Scientist: What surface of the target does the binder cover?

Colleague: A mostly helical patch, with adjoining loops and a strand, on a DUF167 domain-containing protein from the Patescibacteria group. All structures and binding outcomes here are computational estimates, and none has been measured.

Scientist: Here is the target: MDVRVHVKAGARREIFRKVREDLFEISVREEAERNEANARVIELLAAYAGVPQKSVRIITGARSPKKRLRIVQ

And the starting nanobody: EVQLVESGGGLVQAGESLRLSCAASGSISSNDSWGWYRQPPGKQREGVAAILSKDVLWYAESVKGRFAISKANAKNTVYLQMNSLRPEDTAVYYCKVVKGDDLYWGQGTQVTVSS

Numbering is sequential along each chain, and the baseline is the best design so far. Does alanine in place of the binder's Leu103 disrupt association with the target?

Colleague: Yes, predicted association suffers. The change shortens a hydrophobic side chain in CDR3, but neither design has a reliable pose, so contacts cannot explain the loss.

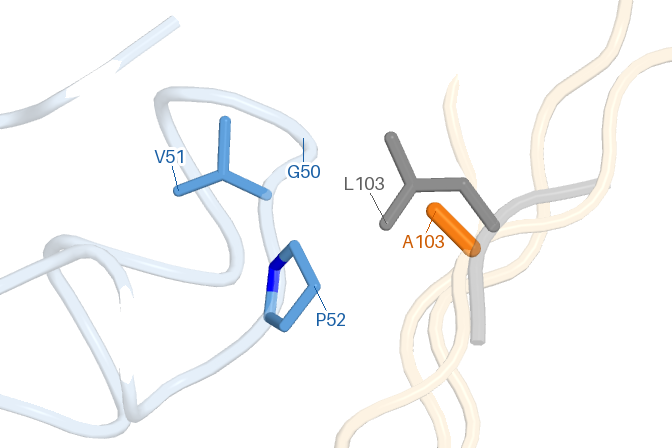
Alanine in place of Leu103 near target Gly50, Val51 and Pro52, with the old side chain gray, the new one orange and target residues blue. Throughout, dashed lines are the polar contacts of just the one model drawn; the text counts only contacts that most of the models share.

Scientist: Do lysine in place of Val56 and isoleucine in place of Trp58 bring stronger binding?

Colleague: No, predicted binding weakens. CDR2 gains a charge and loses an aromatic ring, but with the pose still uncertain, neither can be blamed.

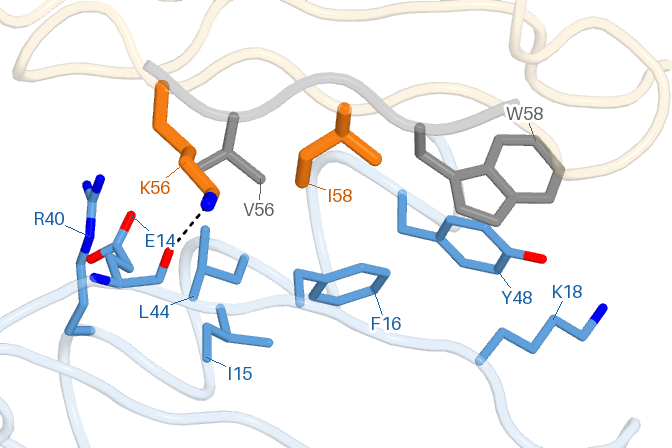
Lysine and isoleucine in place of Val56 and Trp58, with target residues including Phe16 and Tyr48.

Scientist: Would aspartate in place of Ser53 be a gain or a loss?

Colleague: A predicted loss. It adds negative charge to CDR2, again without a dependable pose to interpret.

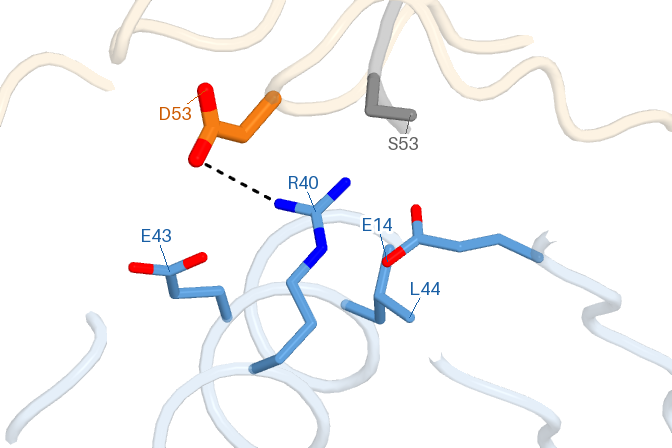
Aspartate in place of Ser53, with target Glu14, Arg40, Glu43 and Leu44.

Scientist: Does leucine in place of Gly100 disrupt association?

Colleague: No, predicted association is essentially unaffected. The extra bulk in CDR3 leaves the pose unresolved, and the starting design remains the baseline.

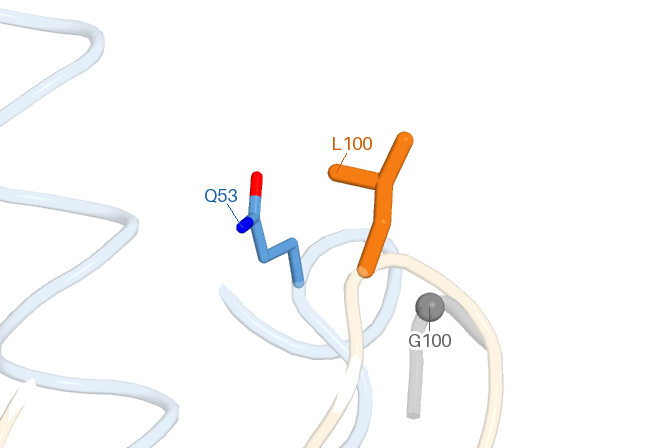
Leucine in place of Gly100, with target Gln53.

Scientist: Do phenylalanine in place of Trp58 and glutamine in place of Lys96 strengthen binding?

Colleague: Yes, predicted binding is far stronger, and both carry forward. A credible pose emerges, with Phe58 in CDR2 resting against target Phe16, Lys18 and Tyr48, while Gln96 in CDR3 grazes target Ala47 and Gly50. The smaller ring may fit that aromatic patch better, or removing the charge may help; the two effects cannot be separated.

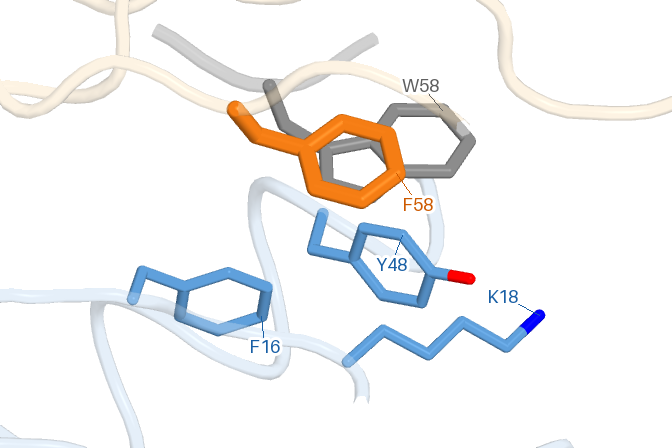
Phenylalanine in place of Trp58, with target Phe16, Lys18 and Tyr48.

Scientist: Would threonine in place of Ser53, with glutamine in place of Asp101, be a gain or a loss?

Colleague: A loss, as modelled. Thr53 keeps serine's hydrogen bonds to target Arg40 and adds contact with target Glu43. However, Gln101 in CDR3 lacks aspartate's hydrogen bond to the backbone of target Gln53, and binder Val56 leaves target Phe16. Those losses may outweigh the new contact.

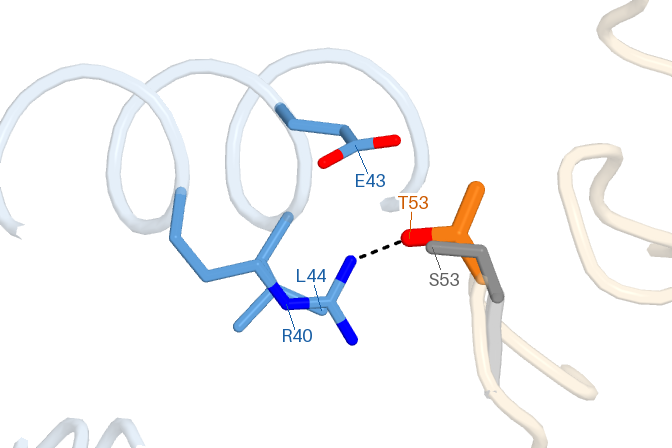
Threonine in place of Ser53, with target Arg40, Glu43 and Leu44.

Scientist: Does histidine in place of Gln96 disrupt association?

Colleague: No, it promotes predicted association and joins the baseline. Where glutamine only brushes target Ala47 and Gly50, histidine settles against Gly50. Glycine has no side chain, so a flat ring can plausibly lie close to its backbone.

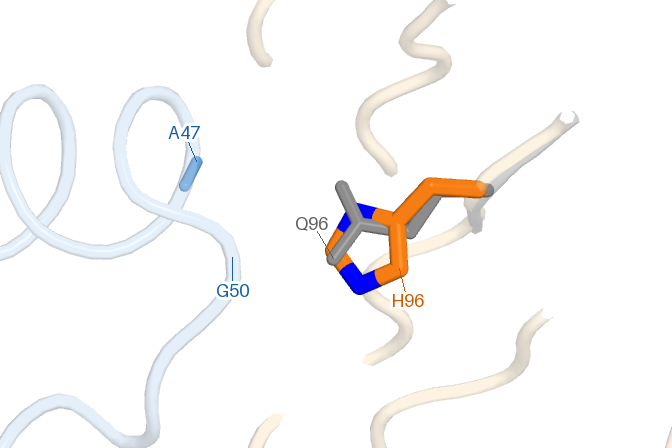
Histidine in place of Gln96, with target Ala47 and Gly50.

Scientist: Do alanine in place of Ser33, serine in place of Lys54, tyrosine in place of Phe58 and lysine in place of His96 strengthen binding?

Colleague: No, predicted binding weakens greatly. Ala33 in CDR1 sits closer against target Ala47, and Lys96 hydrogen-bonds to the backbone of target Gly50. But Ser54 loses lysine's faint contacts, and Tyr58 keeps only target Tyr48, giving up Phe16 and Lys18. Binder Leu52 also leaves target Leu44. Thinner hydrophobic packing may be the cost, though no single change is isolated.

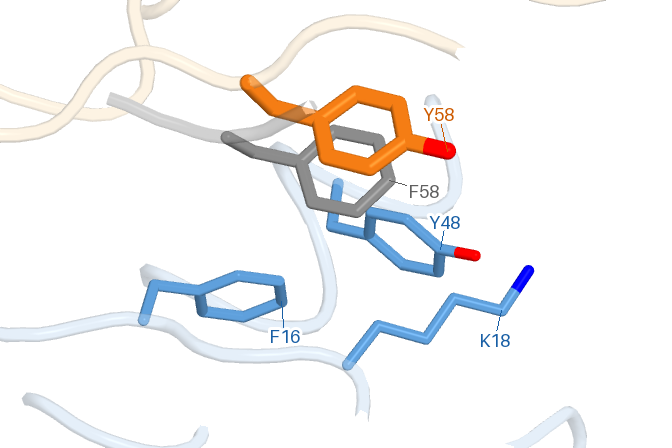
Tyrosine in place of Phe58, with target Phe16, Lys18 and Tyr48.

Scientist: Would glycine in place of Leu52, tyrosine in place of His96, glutamate in place of Asp101 and alanine in place of Leu103 be a gain or a loss?

Colleague: A large predicted loss, with a shifted pose. Leu52 in CDR2 covers target Phe16, Leu44, Ala47 and Tyr48, whereas glycine scarcely reaches Ala47. Ala103 keeps target Val51 and Pro52 but loses Gly50. Tyr96 and Glu101 make new hydrogen bonds to the target backbone, which apparently cannot compensate for the missing leucines.

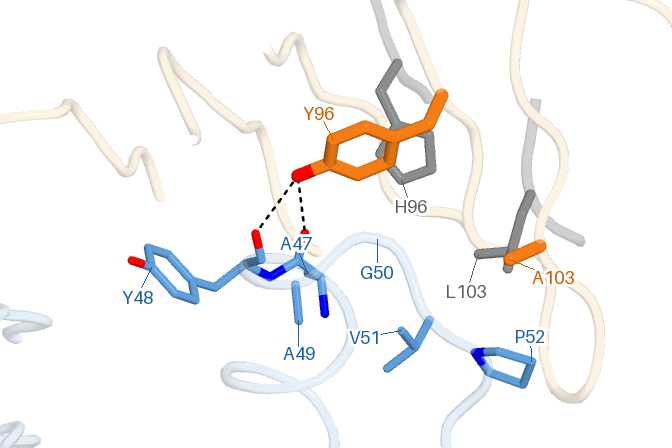
Alanine and tyrosine in place of Leu103 and His96, with target Ala47 through Pro52.

Scientist: Do glycine in place of Ser33 and isoleucine in place of Leu52 disrupt association?

Colleague: Yes, severely, in the prediction. Ile52 touches the same four target residues as leucine, but Gly33 loses serine's light contact with target Ala47. Binder Ser53 trades its hydrogen bonds to target Arg40 for one to Glu14, and binder Val56 leaves target Leu44, suggesting that CDR2 sits less well.

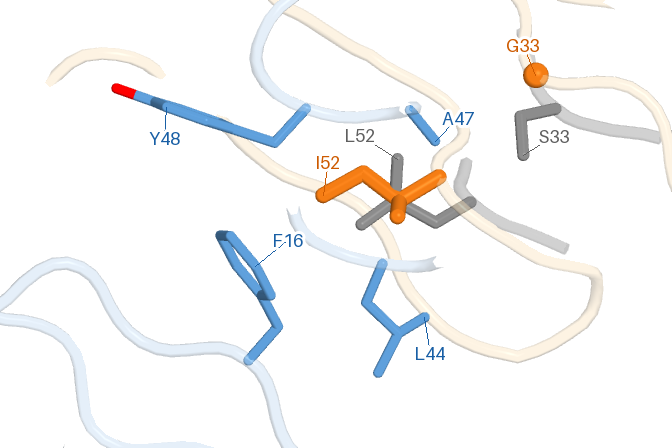
Isoleucine and glycine in place of Leu52 and Ser33, with target Phe16, Leu44, Ala47 and Tyr48.

Scientist: Do aspartate in place of Lys54, glutamate in place of Phe58, threonine in place of Asp101 and valine in place of Leu103 strengthen binding?

Colleague: No, predicted binding is much weaker, and no trustworthy pose remains. Glu58 puts a charge where a ring lay against target Phe16 and Tyr48, and Val103 shortens the side chain that covered target Gly50 through Pro52. Both are plausible causes, but the other changes could contribute.

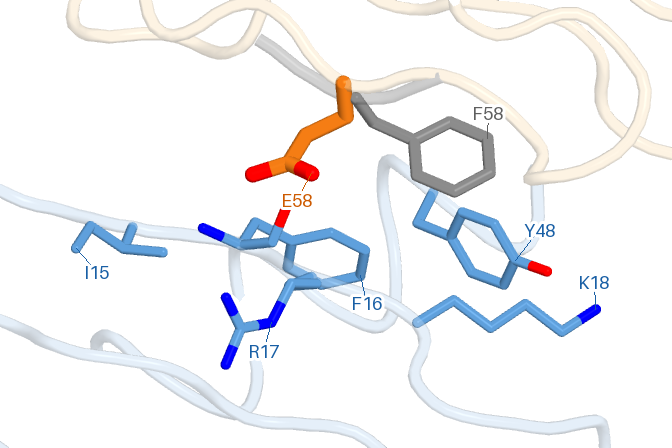
Glutamate in place of Phe58, overlaid on the baseline's pose, with target residues including Phe16, Lys18 and Tyr48.

Scientist: Would serine in place of Asn31, with isoleucine in place of Leu52, be a gain or a loss?

Colleague: A large predicted loss, again without a reliable pose. Asn31 in CDR1 has no consistent target contact to lose, so suspicion falls on replacing the well-packed Leu52.

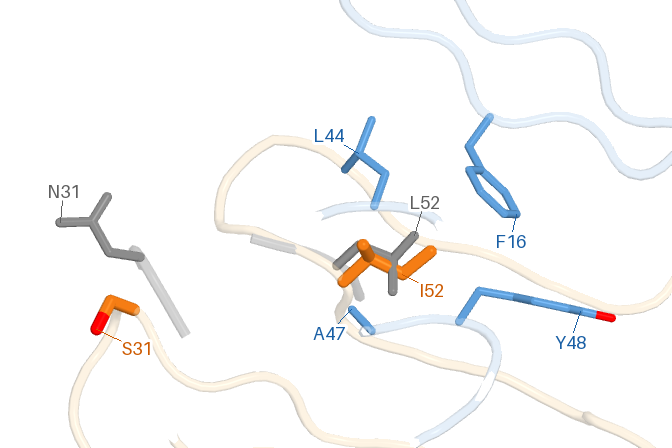
Isoleucine and serine in place of Leu52 and Asn31, with target Phe16, Leu44, Ala47 and Tyr48.

Scientist: Does isoleucine in place of Leu52, alone, disrupt association?

Colleague: Yes, predicted association drops sharply and the pose becomes uncertain, so this change is enough by itself. Isoleucine branches nearer the backbone than leucine, which may fit poorly against target Leu44 and its neighbours in this baseline's arrangement.

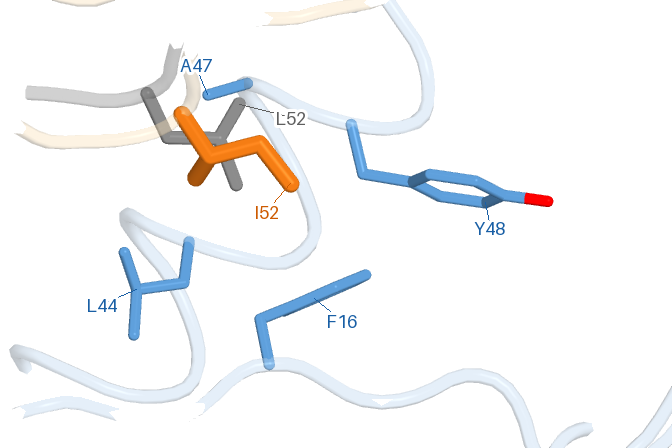
Isoleucine in place of Leu52, with target Phe16, Leu44, Ala47 and Tyr48.

Scientist: Do serine in place of Asn31, isoleucine in place of both Leu52 and Asp55, and glutamine in place of His96 strengthen binding?

Colleague: Yes, stronger binding is predicted, and all four enter the baseline. The pose shifts: Ile52 keeps target Leu44 and Ala47, while binder Leu57 picks up target Phe16. Ser31 hydrogen-bonds to target Glu43, and Gln96 to the backbone of target Gly50. Ile55 in CDR2 lies against target Glu14, where aspartate had no lasting contact and might have been repelled. Binder Ser53 releases target Arg40, which now bonds to the backbone of binder Ser30.

Since Ser31 and Ile52 fare badly as a pair, the rescue depends on Ile55, Gln96 or both, perhaps through the new pose.

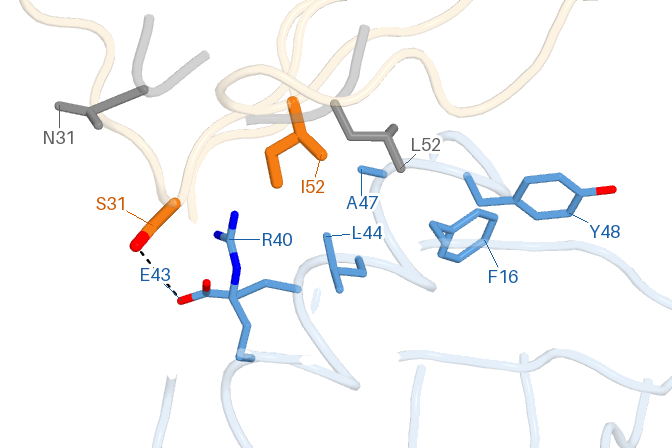
Isoleucine and serine in place of Leu52 and Asn31, with target residues including Arg40, Glu43, Leu44 and Ala47.

Scientist: Would arginine in place of Ile55 be a gain or a loss?

Colleague: A large predicted loss. Arginine keeps the contact with target Glu14 and adds a salt bridge and a hydrogen bond to its backbone. Yet binder Ser30, Ser31 and Ile52 lose their respective holds on target Arg40, Glu43 and Leu44. The local attraction seems to come at the expense of gripping the helix.

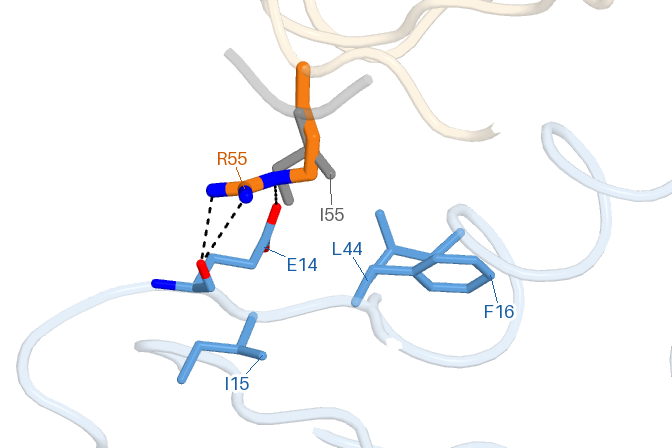
Arginine in place of Ile55, with target Glu14, Ile15, Phe16 and Leu44.

Scientist: Does leucine in place of Ser53 disrupt association?

Colleague: Yes, predicted association declines. Both side chains merely skim target Glu14 and Arg40, so the contacts offer no clear explanation.

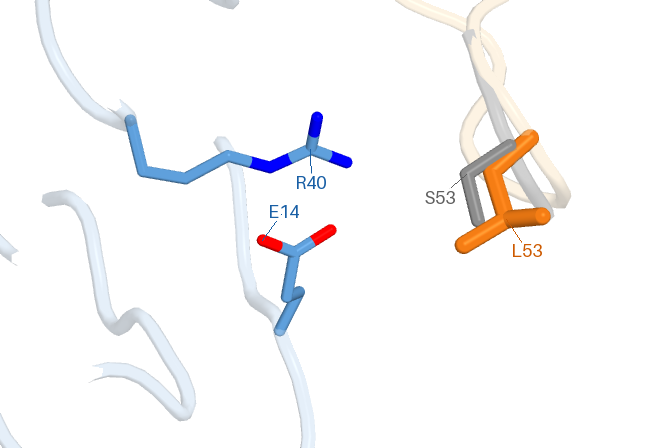
Leucine in place of Ser53, with target Glu14 and Arg40.

Scientist: Which design is best overall?

Colleague: The one carrying Ser31, Ile52, Ile55, Phe58 and Gln96. It has a confidently modelled interface and is predicted to bind far better than the start.

Its sequence is: EVQLVESGGGLVQAGESLRLSCAASGSISSSDSWGWYRQPPGKQREGVAAIISKIVLFYAESVKGRFAISKANAKNTVYLQMNSLRPEDTAVYYCQVVKGDDLYWGQGTQVTVSS

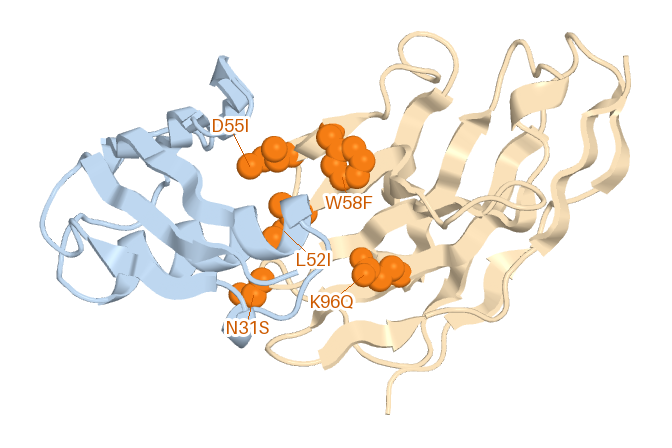
The final complex, with the target pale blue, the binder pale orange and side chains that differ from the start as orange spheres.

Scientist: What does this target want from a binder?

Colleague: The predictions favor hydrophobic coverage of target Phe16, Leu44, Ala47 and Tyr48, supplied by binder Ile52, Leu57 and Phe58, with Ile55 against target Glu14. On the target's Gly50 to Pro52 loop, they favor Val98 and Leu103 for packing, and an uncharged polar residue at binder position 96.

Hydrogen bonds secure the edges: binder Ser30 and Ser31 to target Arg40 and Glu43, and binder Gly100 and Asp101 to the backbone of target Gln53 and Lys54.

The predictions argue against replacing binder Ser53 with aspartate or leucine, shrinking Leu103, or putting arginine at 55. Variants that strip the side chain from 52 or add charge at 58 also fare poorly, though other changes accompany them. Isoleucine at 52 is favored only with its supporting changes, and a new salt bridge or hydrogen bond is best avoided if it costs packing on the helix.